The target was a phosphohistidine phosphatase from Hyphomicrobiales, or possibly one domain of it.

Target sequence: MPKLLLLRHAKSDWHSGARTDFERPLNARGREAAEAMGAFMAAEGLAPDLVLCSPSKRTRETLELVAKSLQLPEDVRFPEVLYEENDGDYQAVLRNEAGEARCCLVVGHNPMTYEAALSLAGDGASHDMARLAVKYPSGTLSILEFDAPWAELKTGSGRLTGYVRPADLTS

The site was a largely hydrophobic helical patch, including Y114, L118, M129 and A133, with the acidic E115 and nearby loops carrying D89, G122 and T155. The binder was a nanobody, numbered here sequentially along its chain.

Starting sequence: QVQLQESGGGLVQPGGSLRLSCAASGTILSIHTVGWYRQAPGKERELVASILPNGVIGYAESVEGRFTISRDNVKNTLYLQMNSLKPEDTAMYYCRDISTRSWGQGTQVTVSS

The two are predicted to dock like this:
């Protein structure tokens, strides 16, 4: 009965003056989107008991803004592997780190966040699956549910029960 | 060991067509999420087209209507038919077994007048 909340960090600022990619922050639109997504998650009762967040500035800011509405658990971790360029194996992180969590929030980067959703989603409502197949914009949330423990995560083992973009929240 | 080998790239005039192929071994493409990515000089890799395990297909907005992804389950081969090519489509194209996180070596597509 594990539930996975896969969140790509919100829109970032390419002109912020940050000295490294690691330090690049969210832009104003991204901050608004992250707050809106946090409010959505709170309203839907999507309360994690574990958070795995990339240590970069933009992912931490996304989590902070989500937390304005969503109650975070005490167990919040910042695995370096979630930041690794294009090679982060988010499924492996979940298999190794999620333990007995009932609901795990991952805050990460594309393509790793998107590819984790694409790989894990074995089925789901046609509407959600079709949108997932197209793109995974900044600030997008996927909701996946599993019948097996985290240690047994594999390709196609999840059911996609939600796919929510920031654009979906502005109506 | 998963191996993905792309072929079919080349130089083509604007408006032309190319068909890319990706032969796979050590994996079964028909039950995985698979796709084509591309990387233009100075840009990040981007997903161009994908097929999900349930058969749902997605395309990047920039290629929708012009590109068609397909796979041959008997040959264990992924295809990308690229029509109405534009200079903006110039990139290295990569086959990806997203489920195994495996990359091919890439095949160059150059669209130039």

All structures and binding effects described here were computed, and none was measured in a laboratory. Each variant made one substitution in the best design so far, which we'll call the parent.

We began in the binder's CDR1 with I31N, where isoleucine only grazed the target's T155. This variant was predicted to perform better than the parent, and N31 was carried forward. The asparagine made no lasting contact, although the binder's V56 now reached the target's A130. A polar side chain may simply have suited a position with so little to bury.

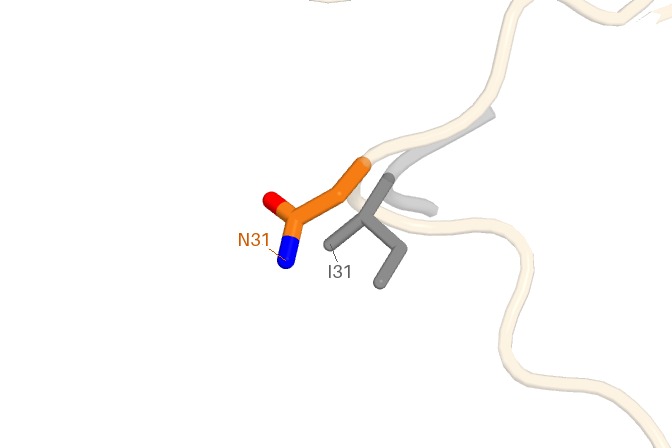
The I31N site, with no target residue near enough to draw; in the close-ups, the old side chain is gray, the new one orange and target residues blue. These views use one predicted model apiece and draw its polar contacts as dashes; the discussion ignores those that don't recur across predictions.

Nearby, T33V replaced a threonine that lay against the target's L118 and hydrogen-bonded to its backbone. The resulting binder was predicted to grip less firmly, so T33 stayed. Valine still touched L118, but the hydrogen bond vanished, along with several packing contacts elsewhere. Since the two side chains have nearly the same shape, the hydroxyl was probably what mattered.

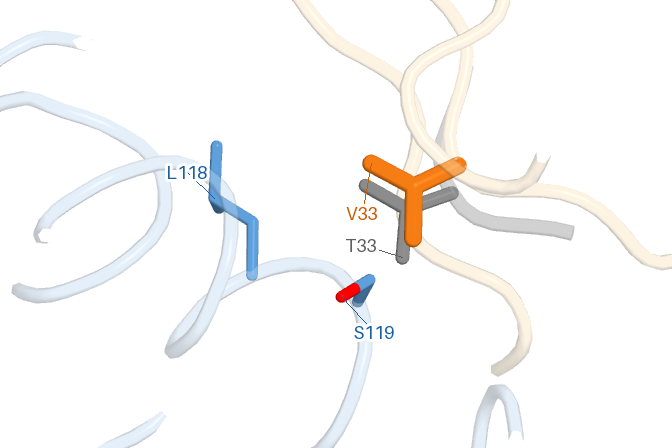
T33V beside the target's L118 and S119.

In CDR3, I98R changed an isoleucine resting against the target's E115 and L118. Computationally, this variant bound far less favorably than the parent and was dropped. It could not be placed reliably on the target. Arginine might seem a natural partner for E115, but the position apparently needed compact hydrophobic packing.

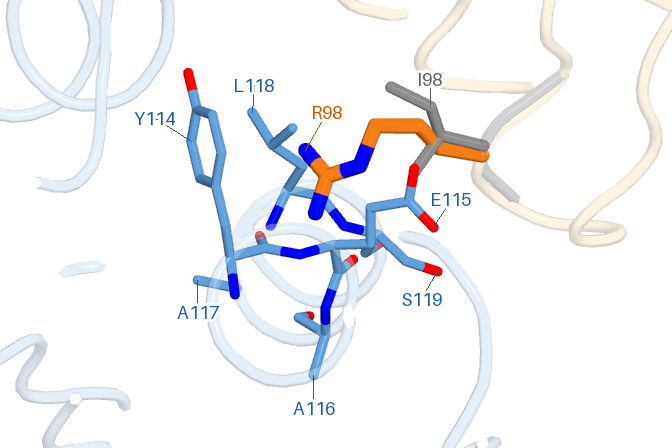
I98R laid onto the parent's pose, with the target's Y114 through S119.

Next door, S99D replaced a serine that sat against the target's T155. The model indicated severely impaired engagement, and serine was retained. Aspartate kept that contact and added a hydrogen bond to the target's S119, but the binder's L52 and V56 lost packing across M129 and A133. One new bond apparently could not pay for disturbing the hydrophobic patch.

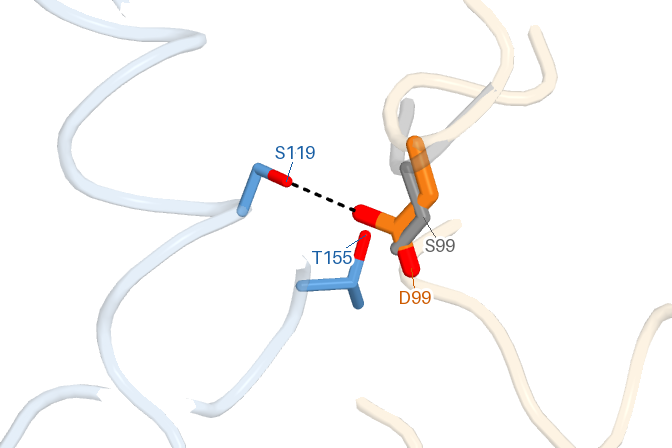
S99D with the target's S119 and T155.

In CDR2, S50F changed a serine hydrogen-bonded to the backbone of the target's A133. Against the target, this variant was predicted to perform far worse, and it was set aside. No trustworthy complex emerged. Phenylalanine cannot make that side-chain hydrogen bond, and its ring probably needed more room than was available.

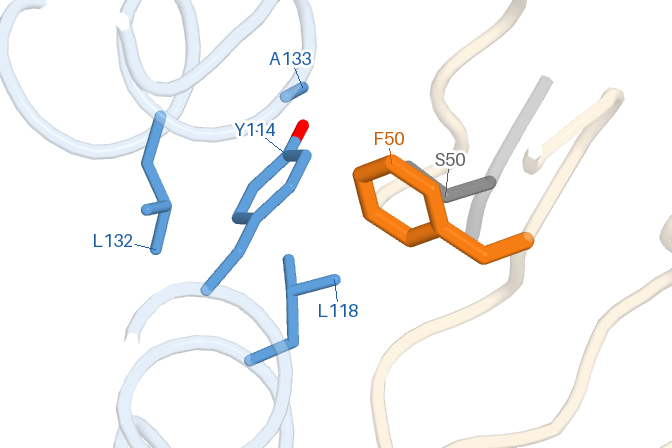
S50F amid the target's Y114, L118, L132 and A133.

Also in CDR2, V56T replaced a valine lying against the target's M129 and A130. This yielded a firmer predicted grip, and the variant became the parent. Threonine kept both contacts, while the binder's L52 extended its packing to the target's L132. No new hydrogen bond appeared, so the benefit may have come from keeping valine's shape while becoming more polar.

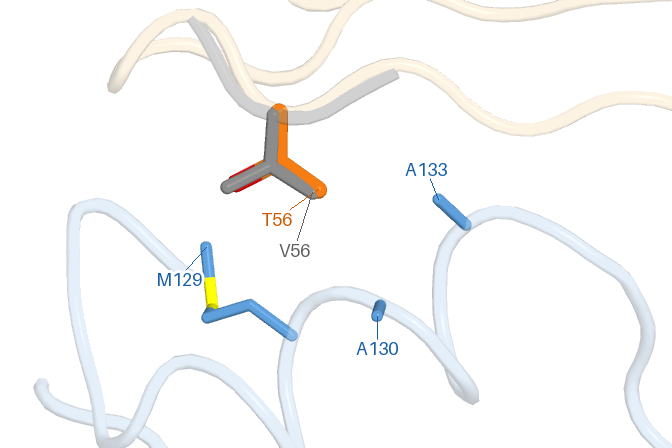
V56T with the target's M129, A130 and A133.

At the same position, T56I exchanged that threonine, still against M129 and A130, for isoleucine. In the calculations, it bound much less favorably, so T56 remained. Isoleucine touched the same residues, and the binder's S99 gained a backbone hydrogen bond to T155. However, the binder's L52 lost L118 and L132, and its P53 lost G122. The extra bulk may have nudged CDR2 out of place.

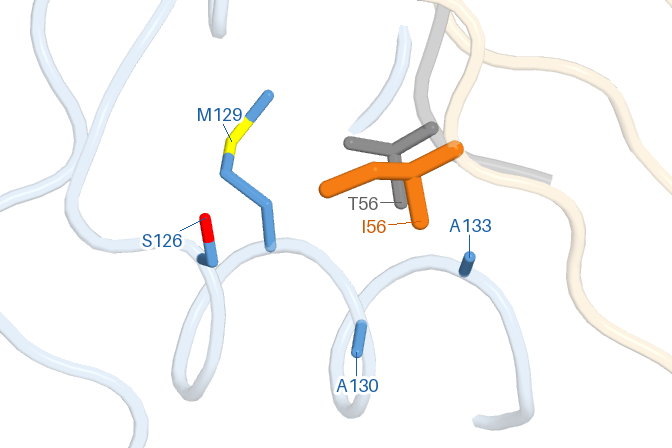
T56I with the target's S126, M129, A130 and A133.

Farther along CDR2, Y59R replaced a tyrosine that just brushed the target's V134. Engagement was expected to be impaired, and the tyrosine stayed. Arginine made only glancing contact with A133 and V134, which did not explain the result.

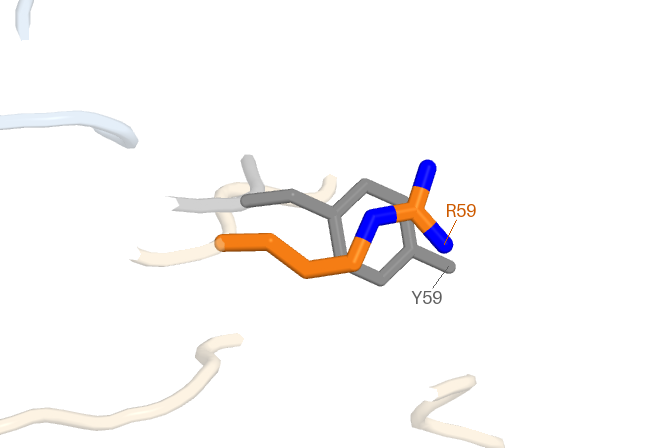
The Y59R site, with no target residue close enough to draw.

I57V shortened a binder side chain that only skimmed the target's A133. This variant was predicted to perform worse than the parent and was not kept. Valine skimmed A133 too, so the contacts offered no explanation, though isoleucine may have helped support the nanobody's own loop.

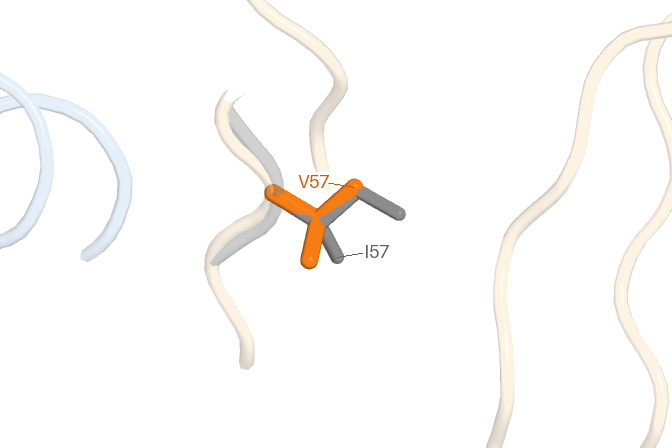
The I57V site, shown without target residues because none lies near enough.

P53V replaced a CDR2 proline that rested on the target's G122. The substitution gave a binder predicted to hold the target more firmly, and V53 was carried forward. Valine rested on G122 as well, so no new contact accounted for the gain. Glycine leaves its backbone accessible, and a branched side chain may have covered it better, or removing proline may have relaxed the loop.

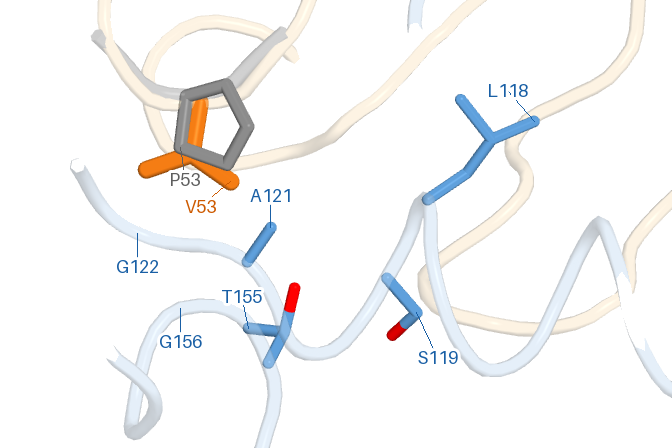
P53V with the target's L118, S119, A121, G122, T155 and G156.

Back in CDR3, I98L swapped the isoleucine against the target's E115 and L118 for its isomer. Computationally, the variant bound less favorably, and I98 stayed. Leucine reached the same residues with the same volume and similar hydrophobicity. Taken with the arginine result, this suggested that isoleucine's particular shape, branched close to the backbone, suited the spot.

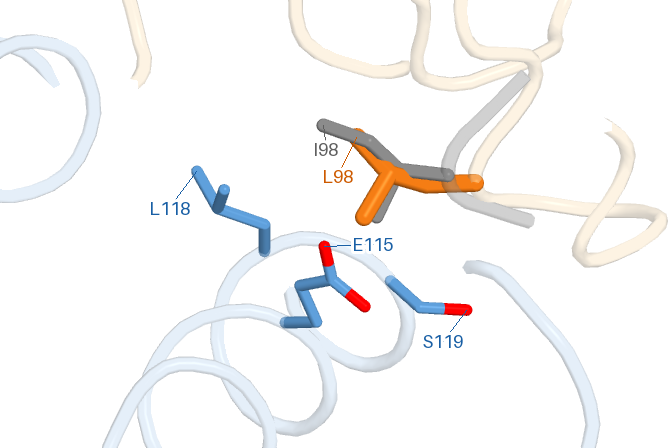
I98L beside the target's E115, L118 and S119.

V53G removed the binder side chain that covered the target's G122. Predicted engagement weakened, so valine was retained. Glycine made no persistent contact, and the binder's L52 lost L132. CDR3 contacts also shifted, with I98 reaching S119 and S99 bonding to T155 through its backbone instead. Loop freedom alone was apparently not enough, and valine's packing probably counted.

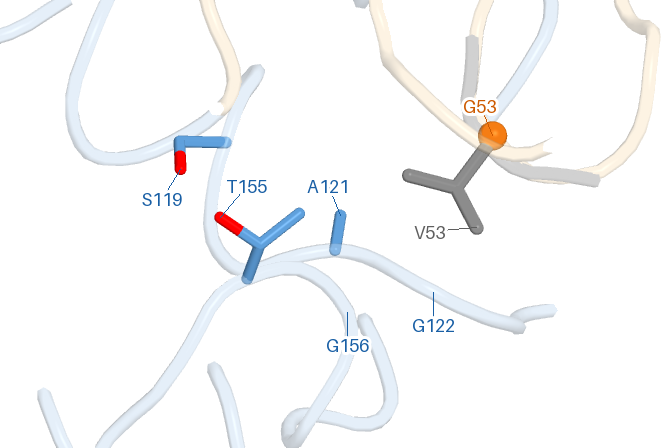
V53G with the target's S119, A121, G122, T155 and G156.

S99N changed a CDR3 serine that by now both touched and hydrogen-bonded to the target's T155. In the model, this variant performed worse than the parent, and S99 remained. Asparagine preserved both interactions, but the binder's V53 lost G122 and its R101 lost a salt bridge to the target's D89. As with aspartate, a larger side chain here seemed to cost contacts elsewhere.

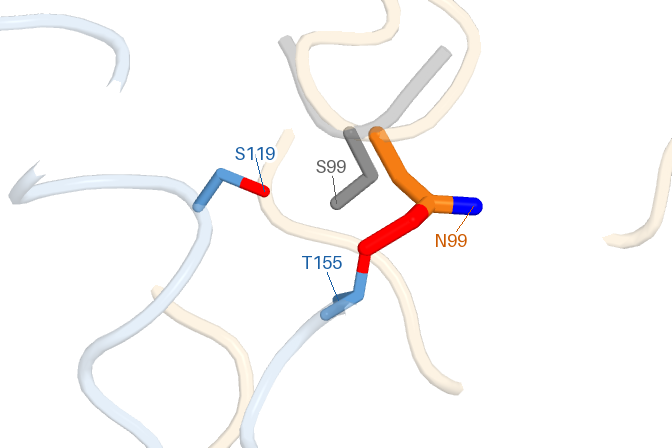
S99N next to the target's S119 and T155.

L52G removed a CDR2 leucine nestled among the target's L118, M129, L132 and A133. The resulting binder had a much weaker predicted grip and was discarded. Glycine held on to none of those residues, while the binder's V53 lost G122 and its I98 lost L118. The leucine was probably the hydrophobic anchor that also seated its neighbors.

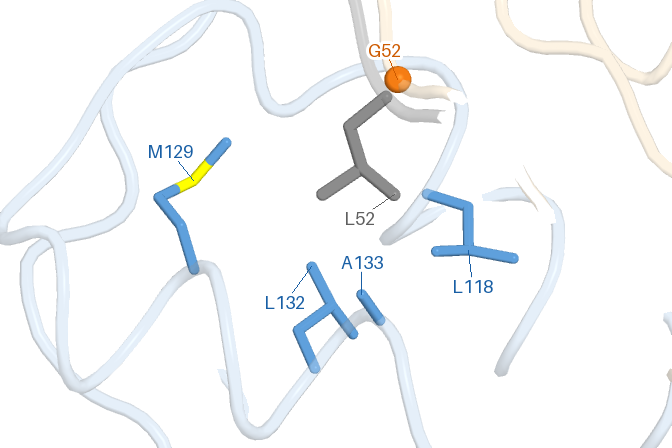
L52G among the target's L118, M129, L132 and A133.

T56Y put an aromatic ring in place of the binder threonine, which now leaned on the target's M129. Computed binding was less favorable, and threonine stayed. Tyrosine kept M129 and reached S126, but the binder's L52 lost M129 and L132. Both enlargements at this position thus appeared to disturb the anchor, although size alone could not explain why isoleucine carried the heavier penalty.

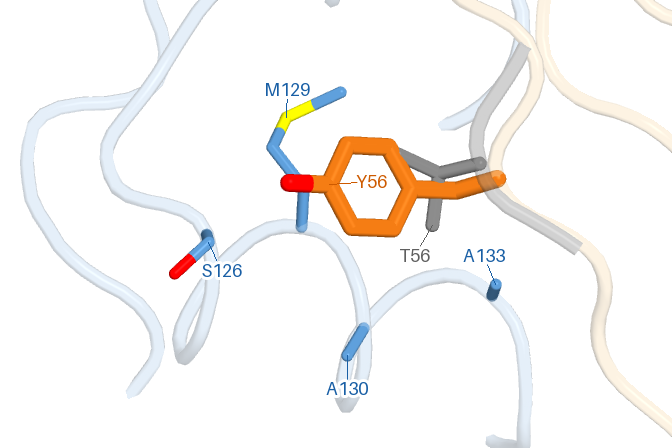
T56Y with the target's S126, M129, A130 and A133.

G58Q added a side chain where a CDR2 glycine lightly touched the target's A133 and V134. Engagement was predicted to suffer badly, so glycine was kept. The variant had no dependable placement on the target. There may have been no room for glutamine so near the helix, or the loop may have needed glycine's backbone flexibility.

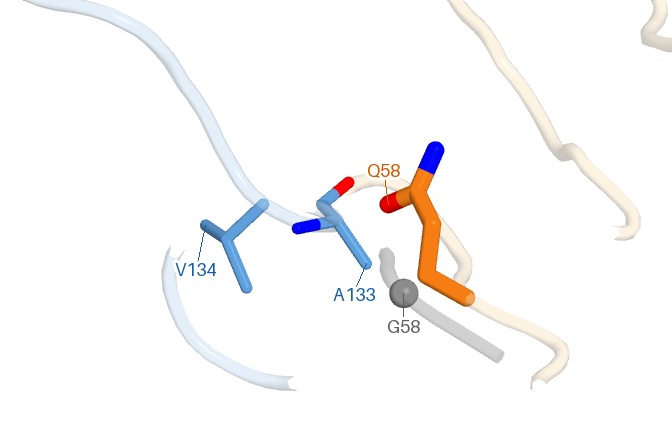
G58Q beside the target's A133 and V134.

The best design overall combined I31N, P53V and V56T. It was predicted to bind far better than the starting nanobody, with a confidently modelled interface.

Final sequence: QVQLQESGGGLVQPGGSLRLSCAASGTILSNHTVGWYRQAPGKERELVASILVNGTIGYAESVEGRFTISRDNVKNTLYLQMNSLKPEDTAMYYCRDISTRSWGQGTQVTVSS

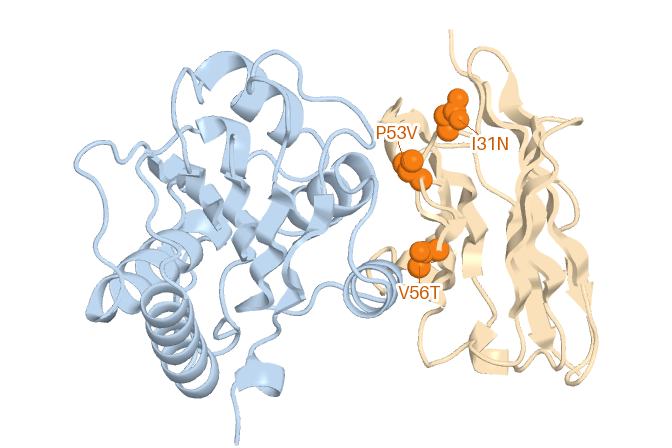
The whole final complex, with the target pale blue, the binder pale orange and the side chains at I31N, P53V and V56T as orange spheres.

So what did this target want from a binder? The predictions favored a leucine at binder position 52, set into the target's L118, M129, L132 and A133, with isoleucine at 98 against E115 and L118. Small hydroxyl side chains at binder positions 33, 50 and 99 supplied hydrogen bonds to the L118 backbone, the A133 backbone and T155, respectively. Around that core, they favored valine at 53 over the target's G122, threonine at 56 beside M129, asparagine at 31, and keeping I57, G58 and Y59.

The binder's R96 and Y37 engaged the target's E115, its R101 paired with D89, and its L47 lay against Y114, although none of these positions was varied. The predictions argued against adding bulk at binder positions 50, 56, 58 or 99, introducing the charges tried at 98 and 99, removing the hydroxyl at 33, or stripping the side chain from 52 or 53. Above all, they favored keeping L52 well seated, since new contacts elsewhere did not make up for loosening it.